# Side-chain replacements in a nanobody against a glyoxalase-domain protein

The target was a glyoxalase/fosfomycin resistance/dioxygenase domain-containing protein.

Target sequence: MSKPETVDEKQAAPMAPFHLAVPVHSMKEAKHFYGTILALQEGHGTTQYQIYNMWGHQLVIHDAGPTYRCLDLPVAHDEIPMPHFGVCLSVPEFQWLAKHLTTQRVTFHIKPHVRYEGTHGEQWKMFLKDPSGNNLEFKALRDATKLLAKYDV

Starting nanobody, numbered sequentially along the chain: QVQLQESGGGLVQPGGSLRLSCAASGSISDSNVMGWYRQAPGKQREQVATIVDEDLISYADSVKGRFTISRDNAKNTVYLQMNSLKPEDTAVYYCNALPGPSGGKPVESWGQGTQVTVSS

A model of the two together, with the target as the first chain:
Amino acid sequence: MSKPETVDEKQAAPMAPFHLAVPVHSMKEAKHFYGTILALQEGHGTTQYQIYNMWGHQLVIHDAGPTYRCLDLPVAHDEIPMPHFGVCLSVPEFQWLAKHLTTQRVTFHIKPHVRYEGTHGEQWKMFLKDPSGNNLEFKALRDATKLLAKYDV
Amino acid sequence: QVQLQESGGGLVQPGGSLRLSCAASGSISDSNVMGWYRQAPGKQREQVATIVDEDLISYADSVKGRFTISRDNAKNTVYLQMNSLKPEDTAVYYCNALPGPSGGKPVESWGQGTQVTVSS
């Protein structure tokens, strides 16, 4: 008796991983932040850089020397730091990460919250800084299939 | 391994209330995300509510204001209080636990389900 085949879901090609390299002022402090606080799996590394698995994407931290600090450039309002990077998570993944970071006593730049509640654009968001001031945003859309959807706001 | 057992389903009239319970056994922590999902005949399973703690709760739009998820970590139990029930809420309700990530592959635990029927 043959198993029914699940068309398309199991035959879809994996999405190509995104790659990002960011500078850090201290490899020791950055490895603690990315490897321990964010609990990311480490890949290959040297004294000059370290690769991390960031929800299937490749993040690389590079030693930029002890004077490097990220400069913030606010966009439409003072609360959203630029530049920033991060991952669009599922709602349960976001909920887990927010709890995990709270347990690690992370200071959020912007605490976990819901924006645009009750609309098609409803999403969870949080912002934090690494030890060099690089900005991370984690977000979750109610419906992950709407990553590129257009909304009336 | 986490095992989940739902209870509290049944037949109720429109406008009525039910309280579902999901007891968890095995290795579960405060950081697990617990949830309720439902599946009506011929439809895909959909999220109803998910919780990790009191400040981190998500509801489907169709149940906001009518359903309340809560969690008792001392009893390893998650609850779904369902008020103002509608015929559209008729489904099998499943409890779910998502352990913390383990390098990209989520390993979820599911209960057997409990039937909720809203009918006059």

All structures and outcomes here reflect a computational prediction of the interface; none was measured in a laboratory.

## p.Gly100Phe and p.Gly103Pro

In the binder's CDR3 loop, Gly100 grazed target Trp96, and Gly103 grazed target Asn53. With p.Gly100Phe and p.Gly103Pro, predicted affinity fell sharply. No reliable binding pose emerged. Added bulk or stiffness may have distorted the loop, but neither replacement was tested alone.

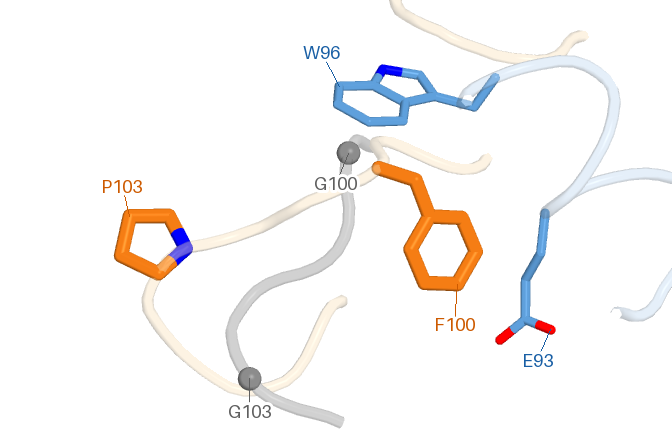
The p.Gly100Phe and p.Gly103Pro replacements, with old residues gray, new ones orange, and target Glu93 and Trp96 blue. These views use one predicted model apiece and draw its polar contacts as dashes; the text goes by what most predictions agree on, which may be fewer bonds.

## p.Ser58Thr and p.Gly100Asn

CDR2 Ser58 lightly contacted target Val91, Gln95, Trp124 and Arg142, while binder Gly100 bordered target Trp96. Introduced into the parent sequence, p.Ser58Thr and p.Gly100Asn severely impaired modelled binding. The binder could not be placed with confidence. Suspicion fell on the loss of Gly100, shared with the previous variant.

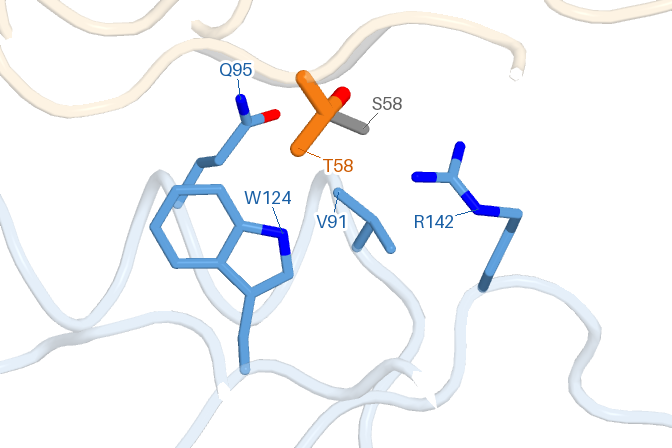
The p.Ser58Thr replacement, overlaid on the earlier pose, with target Val91, Gln95, Trp124 and Arg142.

## p.Pro101Ser

CDR3 Pro101 rested against target Trp96. Compared with the parent sequence, p.Pro101Ser was predicted to bind more strongly, and it was carried forward.

The serine only brushed target Trp55 and Trp96, but neighbouring binder Ser102 gained a hydrogen bond to the backbone of target Leu38 and packing against Ala39 and Trp96. Removing proline's ring probably let the loop settle more favourably.

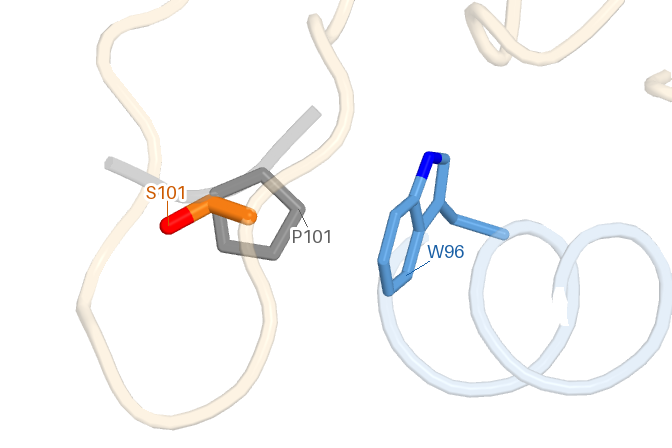
The p.Pro101Ser replacement beside target Trp96.

## p.Ser31Gln and p.Pro99Leu

CDR1 Ser31 skimmed target Trp96 and Lys99, and CDR3 Pro99 just reached the same tryptophan. With p.Ser31Gln and p.Pro99Leu present, the binder's predicted hold tightened, and both joined the parent sequence.

Binder Gln31 lay against target Lys99 and hydrogen-bonded to Thr103, while binder Leu99 remained peripheral. Binder Asp30 gained packing against target Lys99, although binder Ser102 lost its hydrogen bond. Glutamine's longer reach or a freer CDR3 could have contributed.

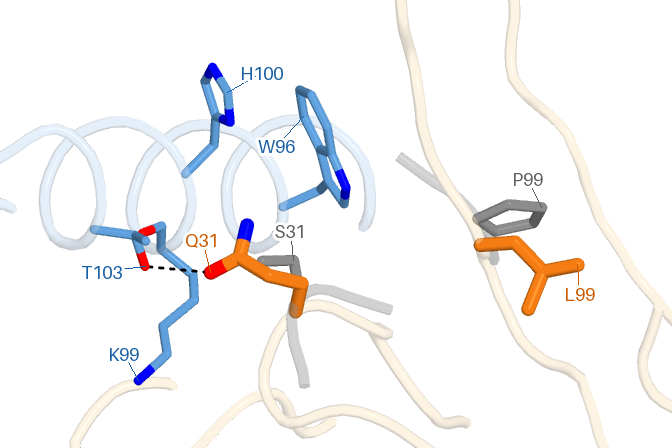
The p.Ser31Gln and p.Pro99Leu replacements with target Trp96, Lys99, His100 and Thr103.

## p.Asp53Glu

CDR2 Asp53 formed a salt bridge with target Lys99. The p.Asp53Glu replacement yielded a binder expected to grip about as firmly as the parent sequence, and it was not adopted. The bridge persisted, suggesting that charge mattered more than side-chain length.

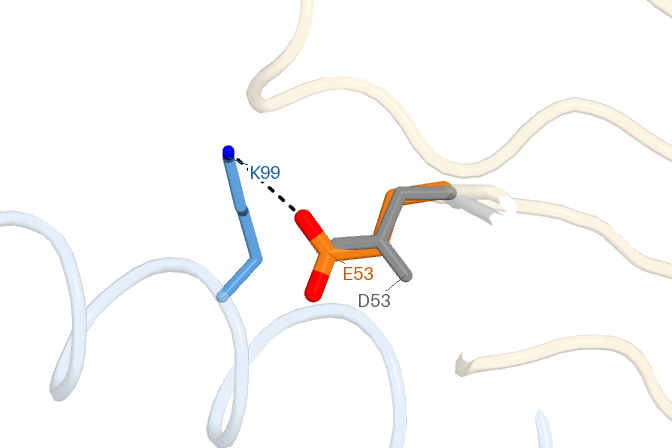
The p.Asp53Glu replacement beside target Lys99.

## p.Asn32Tyr

CDR1 Asn32 had no persistent contact with the target. With p.Asn32Tyr, predicted affinity rose, and the replacement was kept.

Tyrosine made no lasting contact either. Binder Ser102 regained its hydrogen bond to target Leu38, while some packing against target Trp96 and Lys99 disappeared. The contacts did not clearly explain the gain; an indirect effect on loop shape was possible.

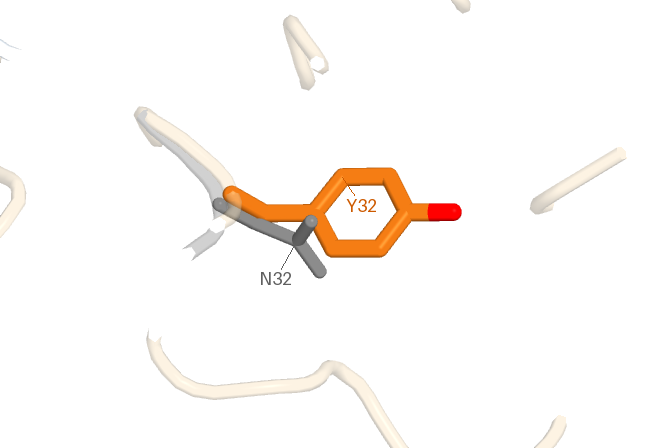
The p.Asn32Tyr replacement, with no target residue near enough to draw.

## p.Val52Ile and p.Ser102Glu

CDR2 Val52 sat against target Gln95 and Lys99. CDR3 Ser102 hydrogen-bonded to target Leu38 and contacted Ala39 and Trp55. Placed in the parent sequence, p.Val52Ile and p.Ser102Glu greatly impaired computed binding.

The pose shifted, with binder Ile52 reaching target Trp124 and binder Glu102 finding no stable partner. Glutamate may have been too long for serine's niche, though isoleucine's extra bulk could also have been responsible.

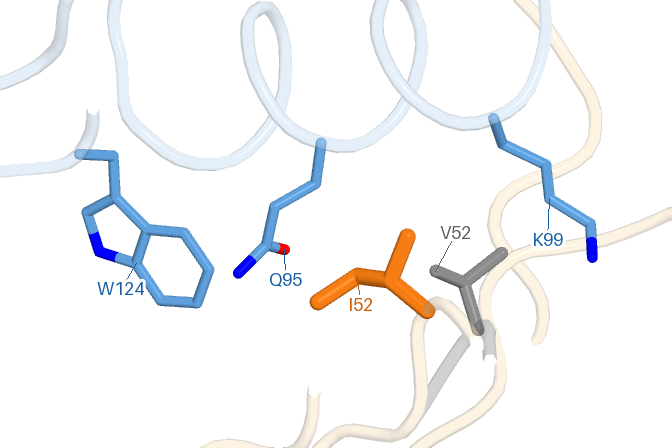
The p.Val52Ile replacement with target Gln95, Lys99 and Trp124, the old binder overlaid on the new pose.

## p.Asp53Val

Binder Asp53 paired with the positive charge of target Lys99. Relative to the parent sequence, p.Asp53Val was predicted to be far weaker.

Valine contacted target Lys99 and Thr102 but could not form a salt bridge. The binder shifted, and its Asp30 and Gln31 lost their respective salt bridge and hydrogen bond. Since glutamate had been tolerated, the negative charge probably anchored this region.

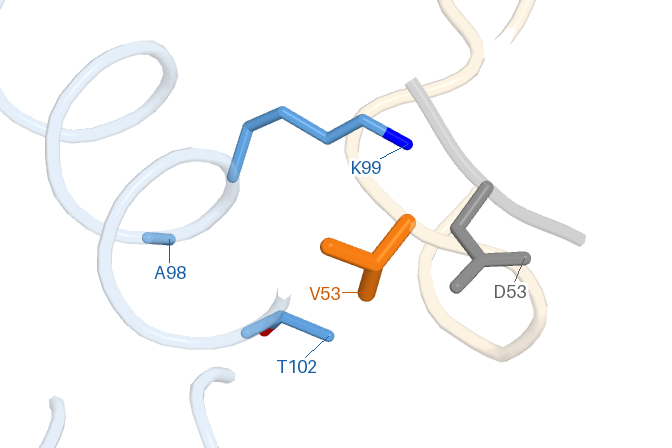
The p.Asp53Val replacement with target Ala98, Lys99 and Thr102.

## p.Thr50Met and p.Ser101Asp

CDR2 Thr50 hydrogen-bonded to target Gln95 through both backbone and side chain, and binder Ser101 brushed target Trp55 and Trp96. Once p.Thr50Met and p.Ser101Asp were present, the modelled hold loosened greatly.

In an altered pose, binder Met50 only grazed target Gln95, and binder Asp101 grazed target Trp96. Losing threonine's hydroxyl was a plausible cause, inseparable here from the added charge.

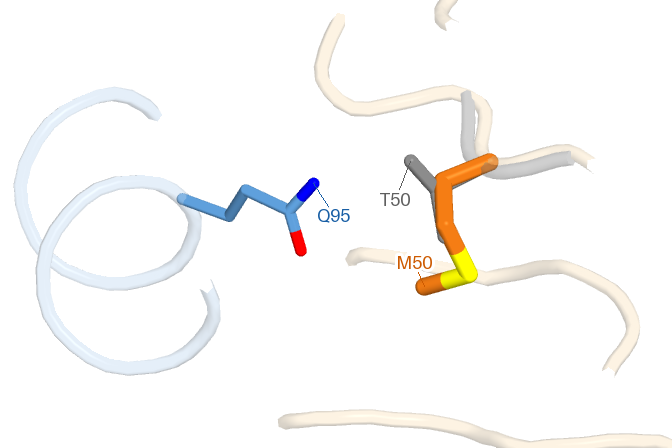
The p.Thr50Met replacement with target Gln95, the old binder overlaid on the new pose.

## p.Gly100Ile

Binder Gly100 made glancing contact with target Trp96. Alone, p.Gly100Ile yielded a binder predicted to grip far less firmly than the parent sequence. Isoleucine packed against the tryptophan, so the contacts did not explain the loss. The loop may have needed a backbone shape that glycine adopts most easily.

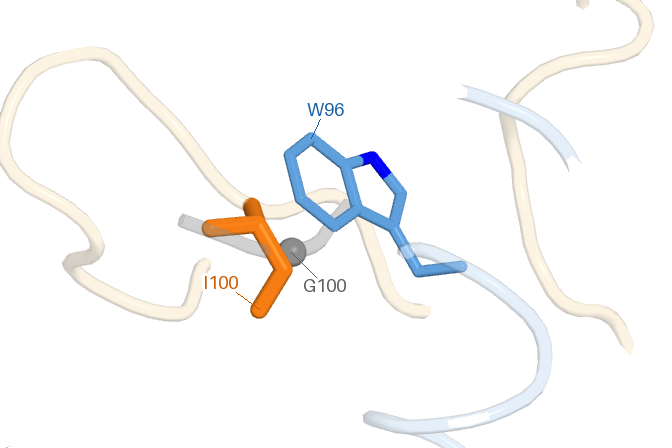
The p.Gly100Ile replacement beside target Trp96.

## p.Thr50His and p.Gly100Asn

Binder Thr50 hydrogen-bonded to target Gln95, and binder Gly100 bordered target Trp96. With p.Thr50His and p.Gly100Asn, computed affinity fell steeply. No dependable pose was found, and either larger side chain might have disturbed the fit.

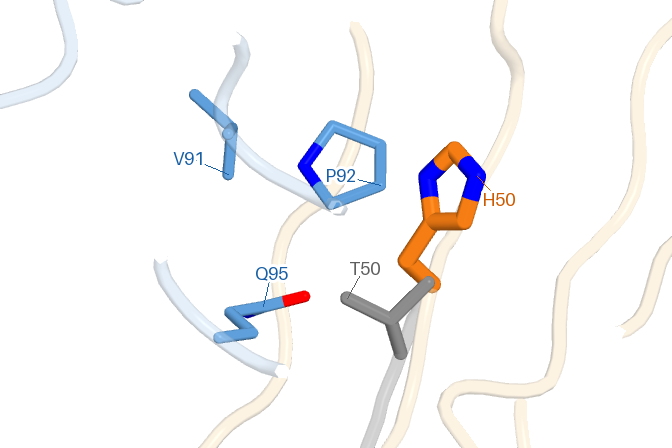
The p.Thr50His replacement with target Val91, Pro92 and Gln95.

## p.Leu98Met

CDR3 Leu98 leaned on target Pro92. Swapped into the parent sequence, p.Leu98Met left predicted binding essentially unaltered, so leucine stayed. Methionine kept the same contact, suggesting that a similarly sized nonpolar side chain sufficed.

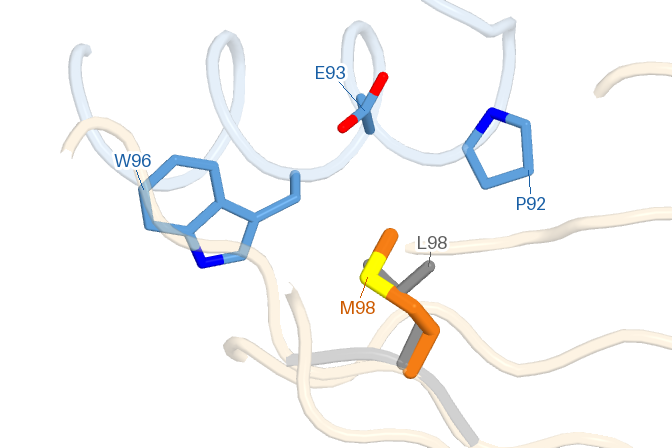
The p.Leu98Met replacement with target Pro92, Glu93 and Trp96.

## p.Gly100Thr

Binder Gly100 lay at the edge of target Trp96. Against the parent sequence, p.Gly100Thr was modelled as much weaker. Threonine pressed against the tryptophan, but binder Gln31 and Ser102 lost their hydrogen bonds. Accommodating even a modest side chain apparently disturbed both loops.

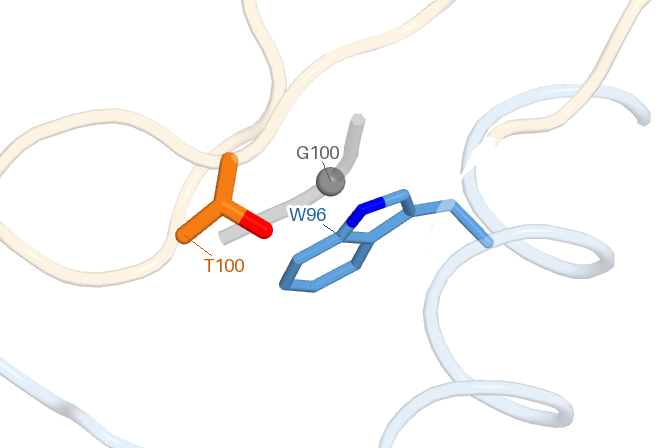
The p.Gly100Thr replacement with target Trp96, the old binder overlaid on the new pose.

## p.Tyr59Thr

CDR2 Tyr59 made a backbone hydrogen bond to target Arg142. With p.Tyr59Thr in place, the predicted hold stayed about the same, and tyrosine was retained. Threonine scarcely reached the arginine, but binder Gln47 and Ser58 gained hydrogen bonds to it, perhaps compensating.

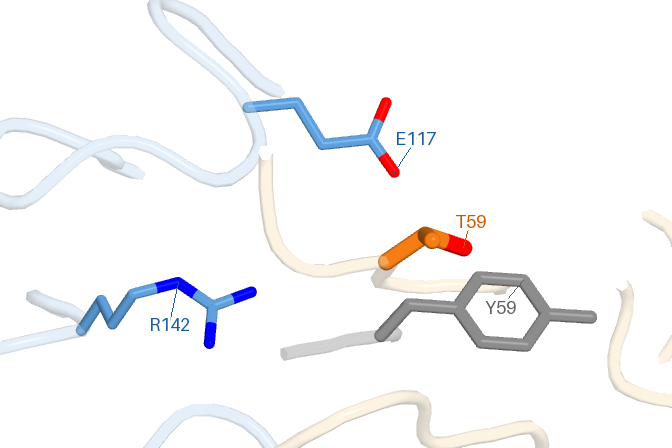
The p.Tyr59Thr replacement with target Glu117 and Arg142.

## p.Leu99Phe and p.Gly103Leu

Binder Leu99 grazed target Trp96, and binder Gly103 skimmed target Leu40, Asn53 and Trp55. Together, p.Leu99Phe and p.Gly103Leu yielded a binder expected to grip less firmly than the parent sequence.

Binder Phe99 gained a backbone hydrogen bond to target Trp96, while binder Leu103 brushed target Gln41 and Asn53. Binder Gln31 switched from target Thr103 to Trp96, and binder Asp30 lost its salt bridge, apparently a poor exchange.

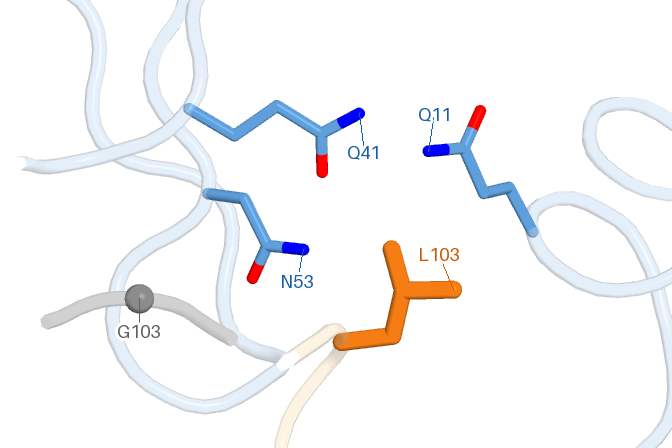
The p.Gly103Leu replacement with target Gln11, Gln41 and Asn53, the old binder overlaid on the new pose.

## p.Val33Asn

CDR1 Val33 nestled against Pro92, Gln95 and Trp96 on a target helix. With p.Val33Asn, predicted affinity dropped sharply. Asparagine still contacted target Pro92 and hydrogen-bonded to Gln95, but no longer packed against Trp96. A polar amide probably suited this largely nonpolar patch poorly, because burying it means giving up bonds to water.

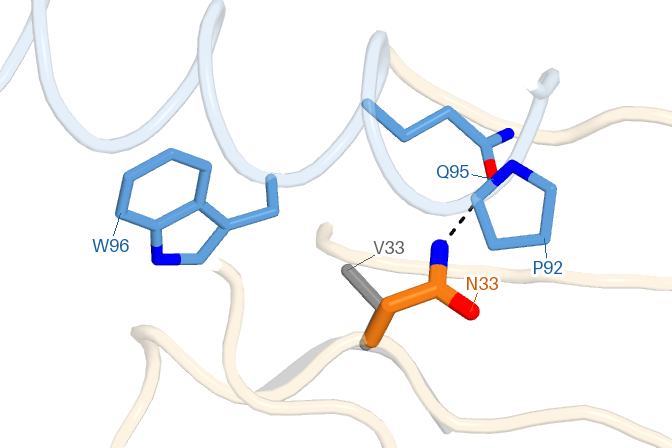
The p.Val33Asn replacement with target Pro92, Gln95 and Trp96.

## p.Gly100Asp

Binder Gly100 touched target Trp96 only lightly. Introduced into the parent sequence, p.Gly100Asp impaired modelled binding. Aspartate likewise only grazed the tryptophan. Hydrogen bonds appeared elsewhere, but binder Asp30 and Gln31 lost their links to target Lys99 and Thr103, again suggesting that a side chain here unsettled CDR1.

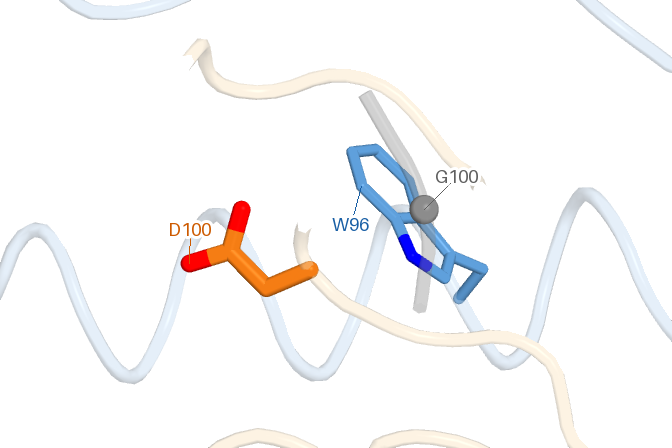
The p.Gly100Asp replacement with target Trp96, the old binder overlaid on the new pose.

## p.Gly100Ala and p.Ser102Phe

Binder Gly100 bordered target Trp96, while binder Ser102 engaged target Leu38, Ala39 and Trp55. Compared with the parent sequence, the variant carrying p.Gly100Ala and p.Ser102Phe was predicted to be far weaker.

Both new residues packed against target Trp96, and phenylalanine also met target Ala39 and His100. The hydrogen bonds to target Leu38 and Thr103 vanished, and the extra packing seemingly could not compensate.

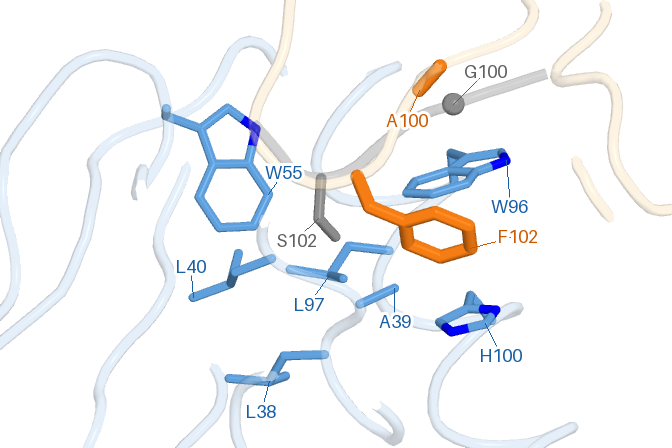
The p.Ser102Phe and p.Gly100Ala replacements with target Leu38, Ala39, Trp55, Trp96 and His100.

## The resulting design

The best design combined p.Ser31Gln, p.Asn32Tyr, p.Pro99Leu and p.Pro101Ser. It was predicted to bind far better than the starting nanobody, with a confidently modelled interface.

Final sequence: QVQLQESGGGLVQPGGSLRLSCAASGSISDQYVMGWYRQAPGKQREQVATIVDEDLISYADSVKGRFTISRDNAKNTVYLQMNSLKPEDTAVYYCNALLGSSGGKPVESWGQGTQVTVSS

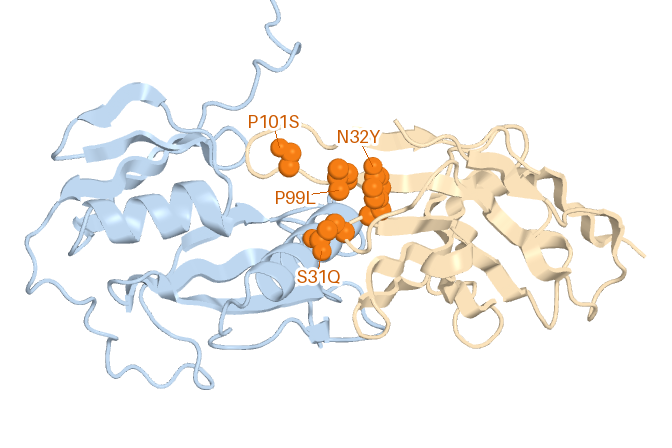
The final complex, with the target pale blue, the binder pale orange, and side chains differing from the start as orange spheres.

## What the predictions favoured

The interface centred on the target's helical stretch from Pro92 to Thr103. Predictions favoured nonpolar side chains at binder positions 33 and 98, and an acid at 53 facing target Lys99. The best design also used binder Thr50, Val52 and Leu56 around target Gln95, binder Asp30 against target Lys99, and binder Gln31 against target Thr103. Framework Asp61 and Lys64 supplied salt bridges but were never varied.

In the binder's loops, predictions favoured tyrosine at 32, serine over proline at 101, and probably a small hydrogen-bonding residue at 102. They disfavoured a polar amide at 33, loss of the charge at 53, and every replacement tried for Gly100, even those that added packing against target Trp96.